Designing a minibinder against a DUF3850 domain protein

The target is a DUF3850 domain-containing protein from Alphaproteobacteria: MPITASNTTHHLKCWPQFFNEIAAGRKKHDLRRADDRRFRVGDILVLEEYDPQKEVFTGRVLEVEVTYITSADLPCALSKDALHPSFCILSISPIAH

The starting binder has 93 residues: SKEEEVERRQREILRRYERRIREAKSVEELMKVLNEVLEEYYKKFAPPYYPPGGPSARRLVHKVLAELGDESRPDEERLREGKRELLEYLRRN

In silico complex, binder last:
Amino acid sequence: MPITASNTTHHLKCWPQFFNEIAAGRKKHDLRRADDRRFRVGDILVLEEYDPQKEVFTGRVLEVEVTYITSADLPCALSKDALHPSFCILSISPIAH
Amino acid sequence: SKEEEVERRQREILRRYERRIREAKSVEELMKVLNEVLEEYYKKFAPPYYPPGGPSARRLVHKVLAELGDESRPDEERLREGKRELLEYLRRN
Repeated sequence: MPITASNTTHHLKCWPQFFNEIAAGRKKHDLRRADDRRFRVGDILVLEEYDPQKEVFTGRVLEVEVTYITSADLPCALSKDALHPSFCILSISPIAH
Repeated sequence: SKEEEVERRQREILRRYERRIREAKSVEELMKVLNEVLEEYYKKFAPPYYPPGGPSARRLVHKVLAELGDESRPDEERLREGKRELLEYLRRN
């Protein structure tokens, strides 16, 4: 880690179906609104499983590291046209404990 | 530090639920109480934080909530153990 950078930890609700796919290693990204907070590579996401139908946290938690960010601000063939400026796609990797 | 202040505030919030934790009569009732705690945490502790790597009230509440939801174990055992974990944490901290 660069000595001048600080990692930020973000507590985020995660719906069970997405939580399960991330836990299994099949879903390696997360789409998030970015206009009210700033994500940076190296940040930690604490994904708190939340059932939207029952409106409850289930108690399951996953910690992942942000490894890359795709947003409208990065030049690429489609991301500027395909991704609303208020959203970003976070590439994520599980944190070993 | 800011992390210590966040942990202290999370602990104080959990402590306000101590009577309701102690008096819960069912797994469902205790799960409801813990979800109220987590909703309060979510409202009051917007990112960003640097949580400590050690024990925290928020981690403990999630842990107990997951254990309460483990239907492979008898309800009475889950309730007793869940209460014990939460109340011991509050006693020591």

The site is mostly strand, including target residues Thr8 to Lys13, Glu48, Phe57, Val61 and Glu63, with loop residues such as Thr58 and Gly59 alongside. The binder meets it with its second and third helices and the loop between them. All structures and binding effects here are computed, and none has been tested by experiment. Each trial mutates the incumbent, the best design so far, and is compared with it.

Q: Binder Leu38, in helix 2, rests against target Phe57. What does L38F do?

A: The variant ranks lower, and no reliable binding pose emerges. Two aromatic rings can pack well together, but this spot may lack room for a second one.

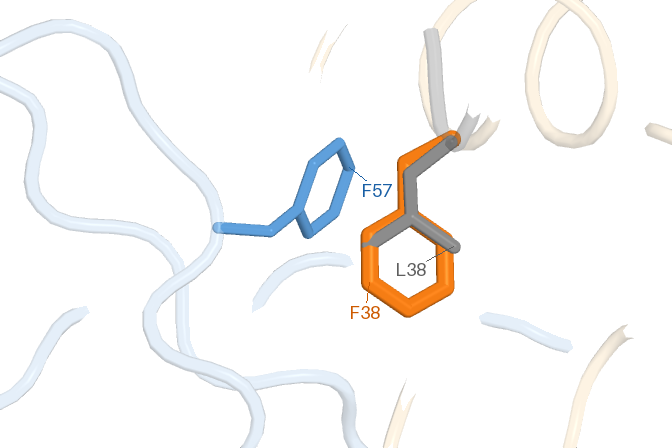
L38F beside target Phe57, with the old side chain in gray, the new one in orange and target residues in blue. These views use one predicted model apiece and draw its polar contacts as dashes; the text follows the consensus of the predictions, so the two can differ.

Q: In helix 3, binder Arg59 forms a salt bridge with target Glu63, and binder Leu65 lies on target Phe57, Thr58 and Gly59. How do R59L and L65M fare together?

A: Predicted affinity falls sharply, and the placement becomes uncertain. Leucine cannot keep the salt bridge and methionine is more flexible than leucine, so either mutation could be responsible.

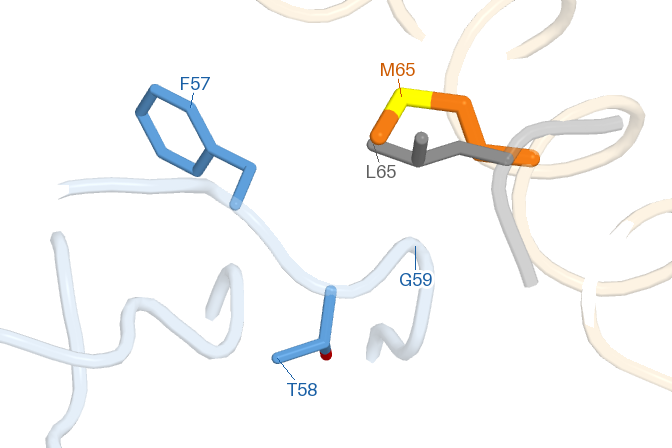
L65M with target Phe57, Thr58 and Gly59.

Q: What if those two positions take tyrosine, in R59Y and L65Y?

A: This pair ranks far lower, with no dependable pose. It removes a charge and adds bulk against the target's loop, and the two effects cannot be separated.

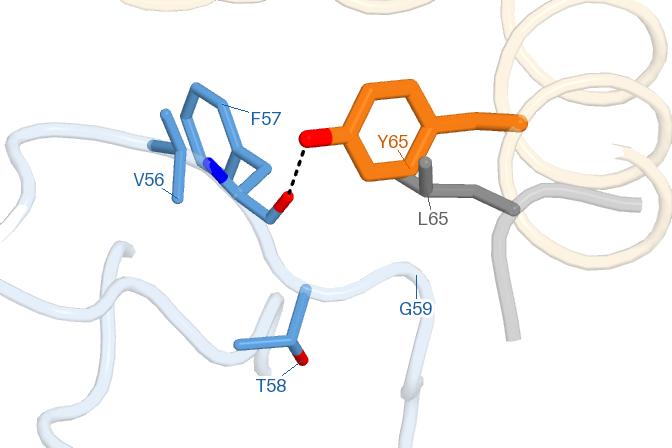
L65Y with target residues Val56 to Gly59.

Q: Binder Asn35, in helix 2, touches target Val56 and Phe57 and hydrogen-bonds to the Phe57 backbone. What follows from N35Y?

A: It is expected to reduce affinity greatly, and the binder finds no convincing position. A short amide suits an exposed backbone edge, whereas tyrosine probably holds its polar group too far out to make that bond.

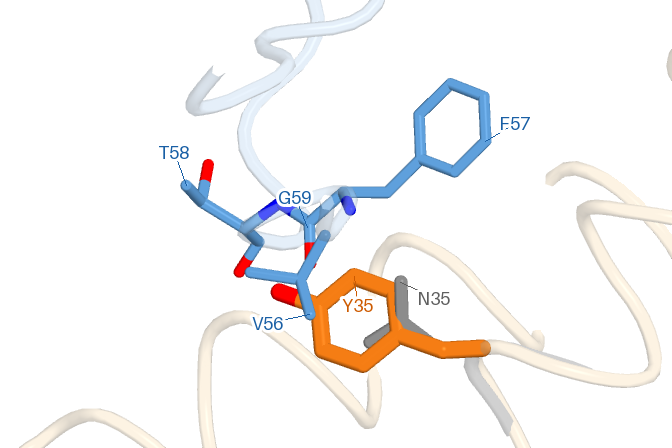
N35Y, overlaid on the earlier pose, with target residues Val56 to Gly59.

Q: Binder Tyr50, in the loop, grazes target Thr9, while binder Arg58, in helix 3, lies against target His11 and pairs with target Glu48. What about Y50K with R58M?

A: The variant underperforms in silico and has no trustworthy pose. Losing the charge opposite target Glu48 is a plausible cause, though the loop mutation may contribute.

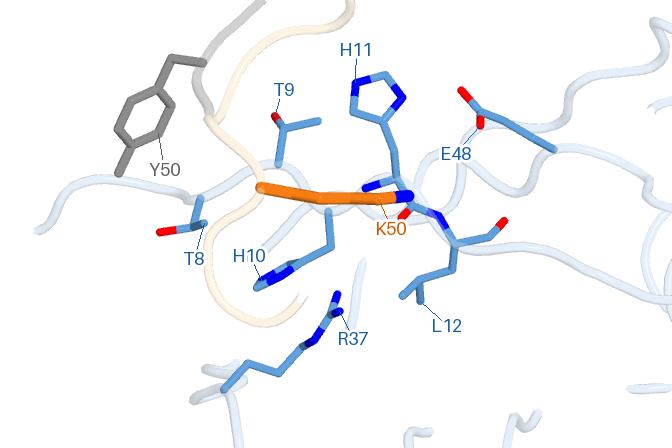
Y50K, overlaid on the earlier pose, near target residues Thr8 to Leu12, Arg37 and Glu48.

Q: Binder His62, in helix 3, hydrogen-bonds to target Glu48 and also touches target Phe57, Gly59 and Val61. How does H62R compare?

A: It is inferior by the score, and its pose is unresolved. Arginine could in principle pair with the glutamate, but it may be too long for this enclosed position.

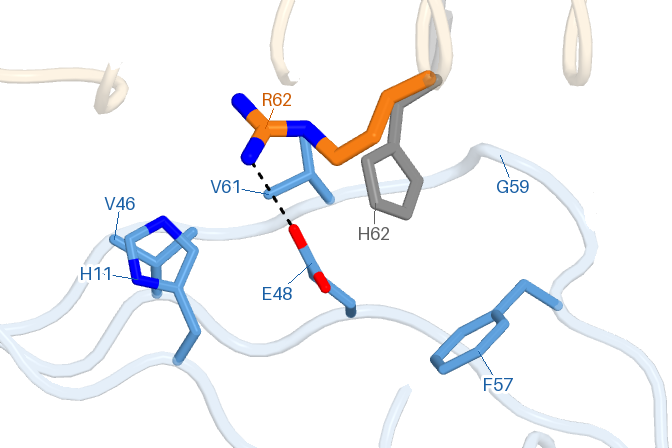
H62R among target His11, Val46, Glu48, Phe57, Gly59 and Val61.

Q: In the binder's loop, Ala46 has no lasting target contact and Pro48 brushes target Thr8 and Thr9. What comes of A46P with P48S?

A: Predicted affinity rises greatly, and this becomes the incumbent. The mutated residues' own contacts hardly change. Elsewhere, binder Tyr42 gains packing on target His11 and a hydrogen bond to target Glu48, while binder Arg59 loses its salt bridge. Moving a proline may reshape the loop and reseat the binder, but neither mutation can be credited alone.

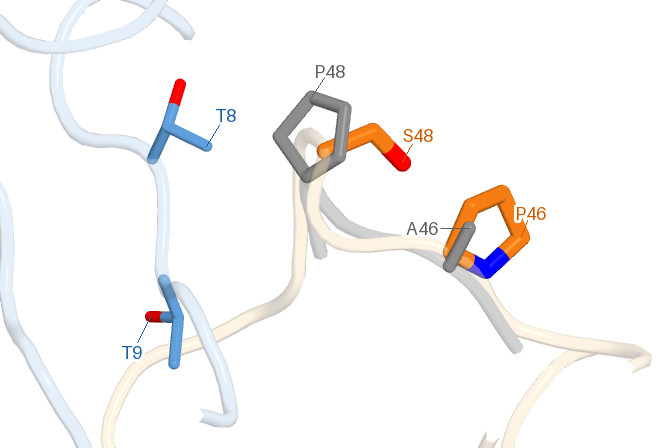
A46P and P48S near target Thr8 and Thr9.

Q: Binder Arg58 still touches target His11 and pairs with target Glu48. What is the effect of R58K?

A: The ranking is about level, so the incumbent stays. Lysine keeps both contacts and adds a hydrogen bond to target His11. However, binder Glu39, Tyr42 and Tyr50 lose contacts with target Lys13, His11 and Thr9, respectively. Either positive side chain seems to serve.

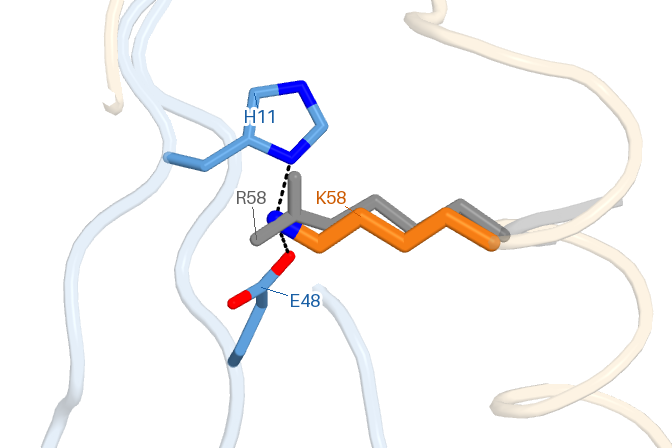
R58K with target His11 and Glu48.

Q: Binder Asn35 bonds to the backbone of target Phe57, and binder Glu39, a turn along helix 2, forms a salt bridge with target Lys13. How do N35R and E39H perform?

A: They underperform badly in silico, leaving no credible pose. Both polar links are probably disrupted, and their shares of the loss are unknown.

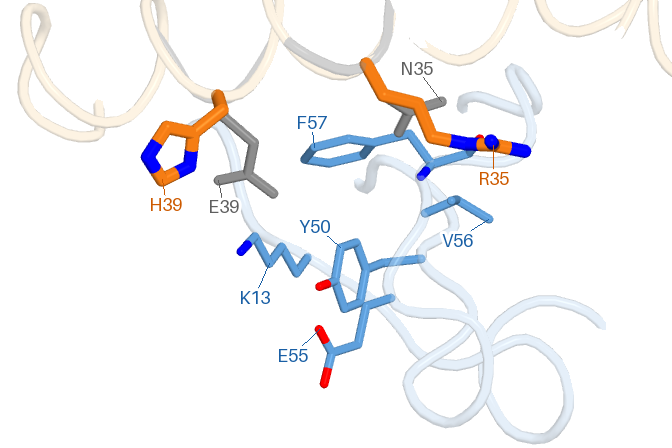
N35R and E39H, overlaid on the earlier pose, with target Lys13, Tyr50 and Glu55 to Phe57.

Q: Binder Pro55, in the loop, only skims target His11. Does P55T matter?

A: Predicted affinity is essentially unchanged, and the incumbent is kept. Threonine makes no persistent contact, and binder Pro47 loses its packing on target His10. The position appears peripheral.

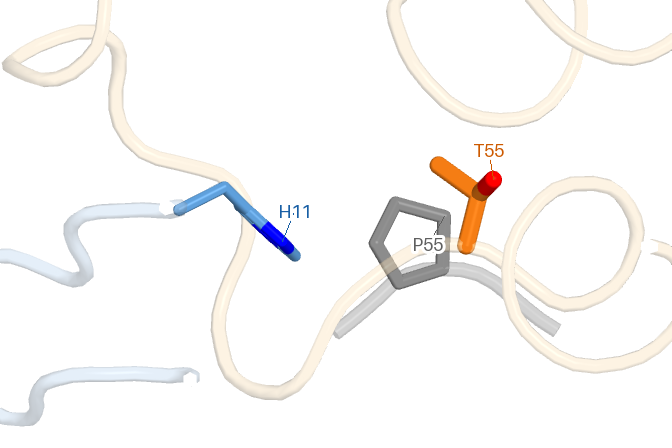
P55T near target His11.

Q: Binder His62 sits among target Glu48, Phe57, Gly59 and Val61, hydrogen-bonding to the glutamate. What does H62Q bring?

A: It ranks higher and is carried forward. Glutamine keeps the hydrogen bond and most of the packing, giving up only target Phe57. With no added contact to explain the gain, one possibility is that a slim, neutral donor fits more easily than a ring or a long arginine.

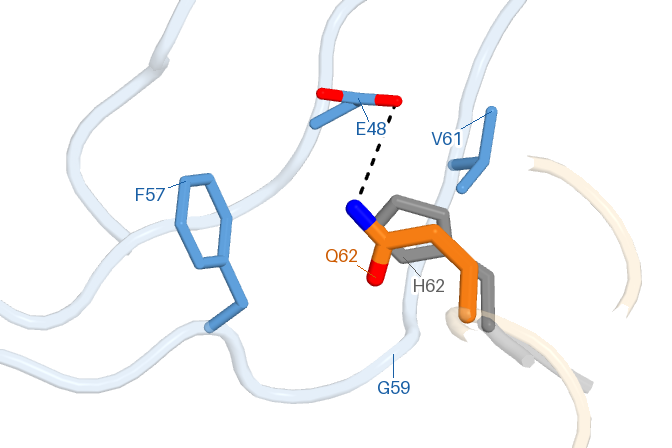
H62Q with target Glu48, Phe57, Gly59 and Val61.

Q: Binder Pro55 lightly touches target His11, and binder Leu65 now lightly touches target Phe57, Thr58 and Gly59. What happens with P55L and L65Q?

A: The pair is far inferior by the score, with no settled pose. Since position 55 tolerated threonine, suspicion falls on replacing the nonpolar Leu65, although leucine at 55 is not tested alone.

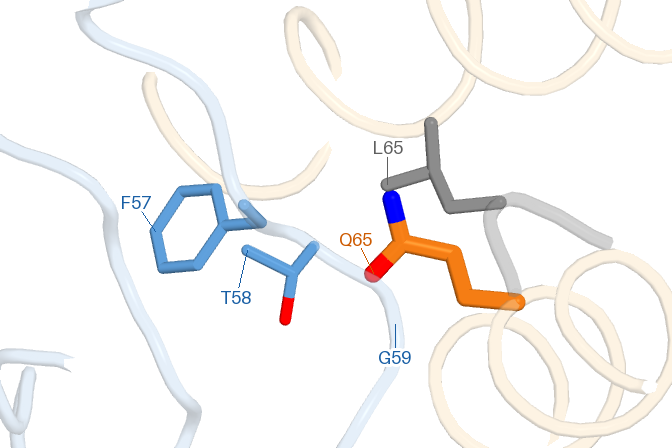
L65Q with target Phe57, Thr58 and Gly59.

Q: Binder Leu38 remains against target Phe57. Where does L38Y rank?

A: It ranks much lower, and the complex cannot be modelled with confidence. Together with L38F, this suggests that an aromatic ring is too bulky here. Burying a hydroxyl may add a further cost.

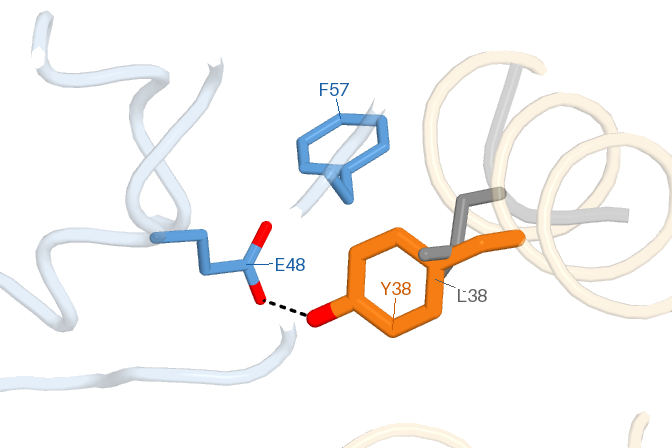
L38Y with target Glu48 and Phe57.

Q: Binder Pro52, in the loop, has no regular contact with the target. What does P52S change?

A: It performs about equally in silico and is not adopted. Serine makes only a glancing contact with target Glu63, apparently too little to matter.

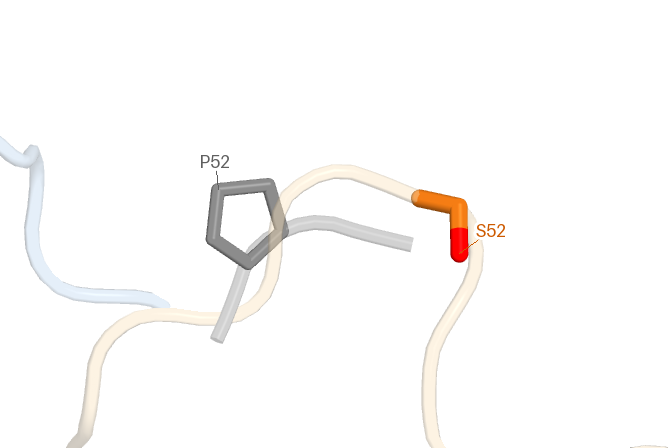
P52S, with the old binder overlaid on the new pose and no target residue close enough to draw.

Q: Binder Tyr49, also in the loop, has no stable target contact either. What is the result of Y49P?

A: It is expected to enhance affinity and becomes the incumbent. The proline itself just grazes target Asn7. However, binder Tyr50 gains a backbone hydrogen bond to target Thr9, and binder Pro52 now packs against target Thr9 and Ile44. Binder Tyr42 loses its contacts with target His11 and Glu48. Proline restricts the backbone and may hold the loop in a shape that suits the target's strand.

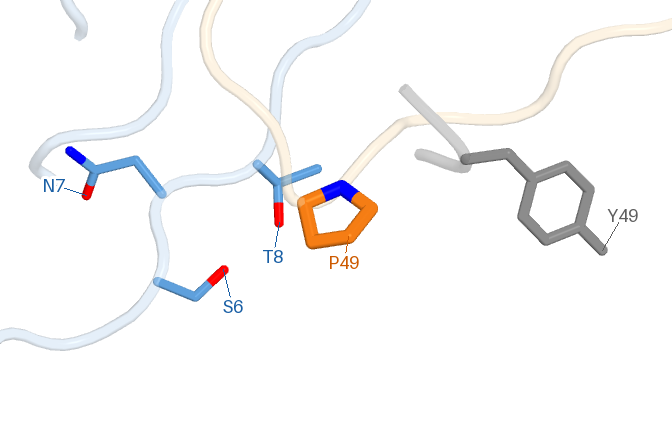
Y49P near target Ser6, Asn7 and Thr8, with the old binder overlaid on the new pose.

Q: Binder Ser48 shares a backbone-to-backbone hydrogen bond with target Thr9, and binder Leu65 lies on target Phe57, Thr58 and Gly59. How do S48N and L65F fare?

A: Predicted affinity falls steeply, and no firm pose remains. Asparagine could disturb the loop, or phenylalanine could crowd the target. Every variant replacing Leu65 ranks far lower, but each also carries a second mutation.

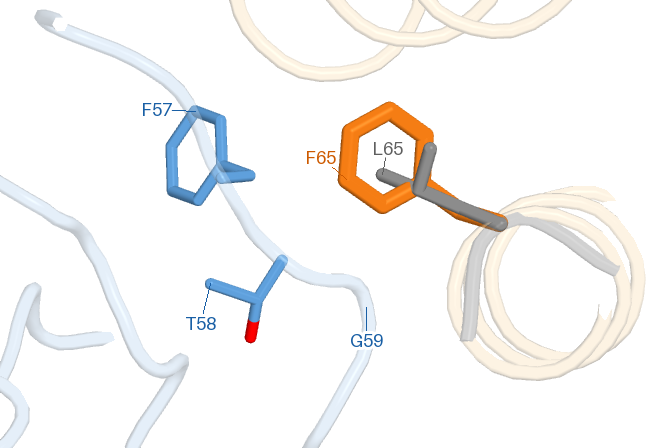
L65F, overlaid on the earlier pose, with target Phe57, Thr58 and Gly59.

The best design carries A46P, P48S, Y49P and H62Q, ranks far higher than the start and has a confidently predicted interface: SKEEEVERRQREILRRYERRIREAKSVEELMKVLNEVLEEYYKKFPPSPYPPGGPSARRLVQKVLAELGDESRPDEERLREGKRELLEYLRRN

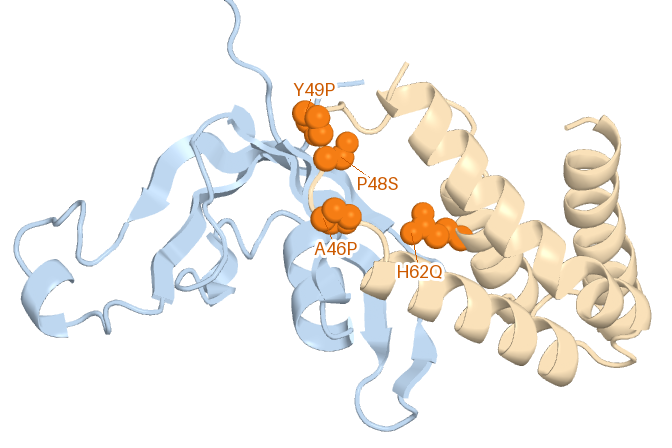
The final complex, with the target in pale blue, the binder in pale orange and the mutated side chains as orange spheres.

Around target Phe57, the predictions favor a short amide at binder position 35 to bond with the backbone, leucine at 38 and probably leucine at 65. Binder Tyr42 also packs there and bonds to the backbone of target Lys13. Opposite target Glu48, they favor arginine or lysine at binder position 58 and a neutral donor, glutamine, at 62. Binder Glu39 and Arg59 pair with target Lys13 and Glu63 in the final model, though neither is mutated alone.

Along target Thr9, the predictions favor loop shape over large side chains: prolines at binder positions 46 and 49 and serine at 48, with backbone hydrogen bonds from 48 and 50 and packing from Pro52. They disfavor tyrosine at binder position 35, aromatic rings at 38 and arginine at 62, and they counsel caution in replacing Leu65 or removing the charges that complement the target.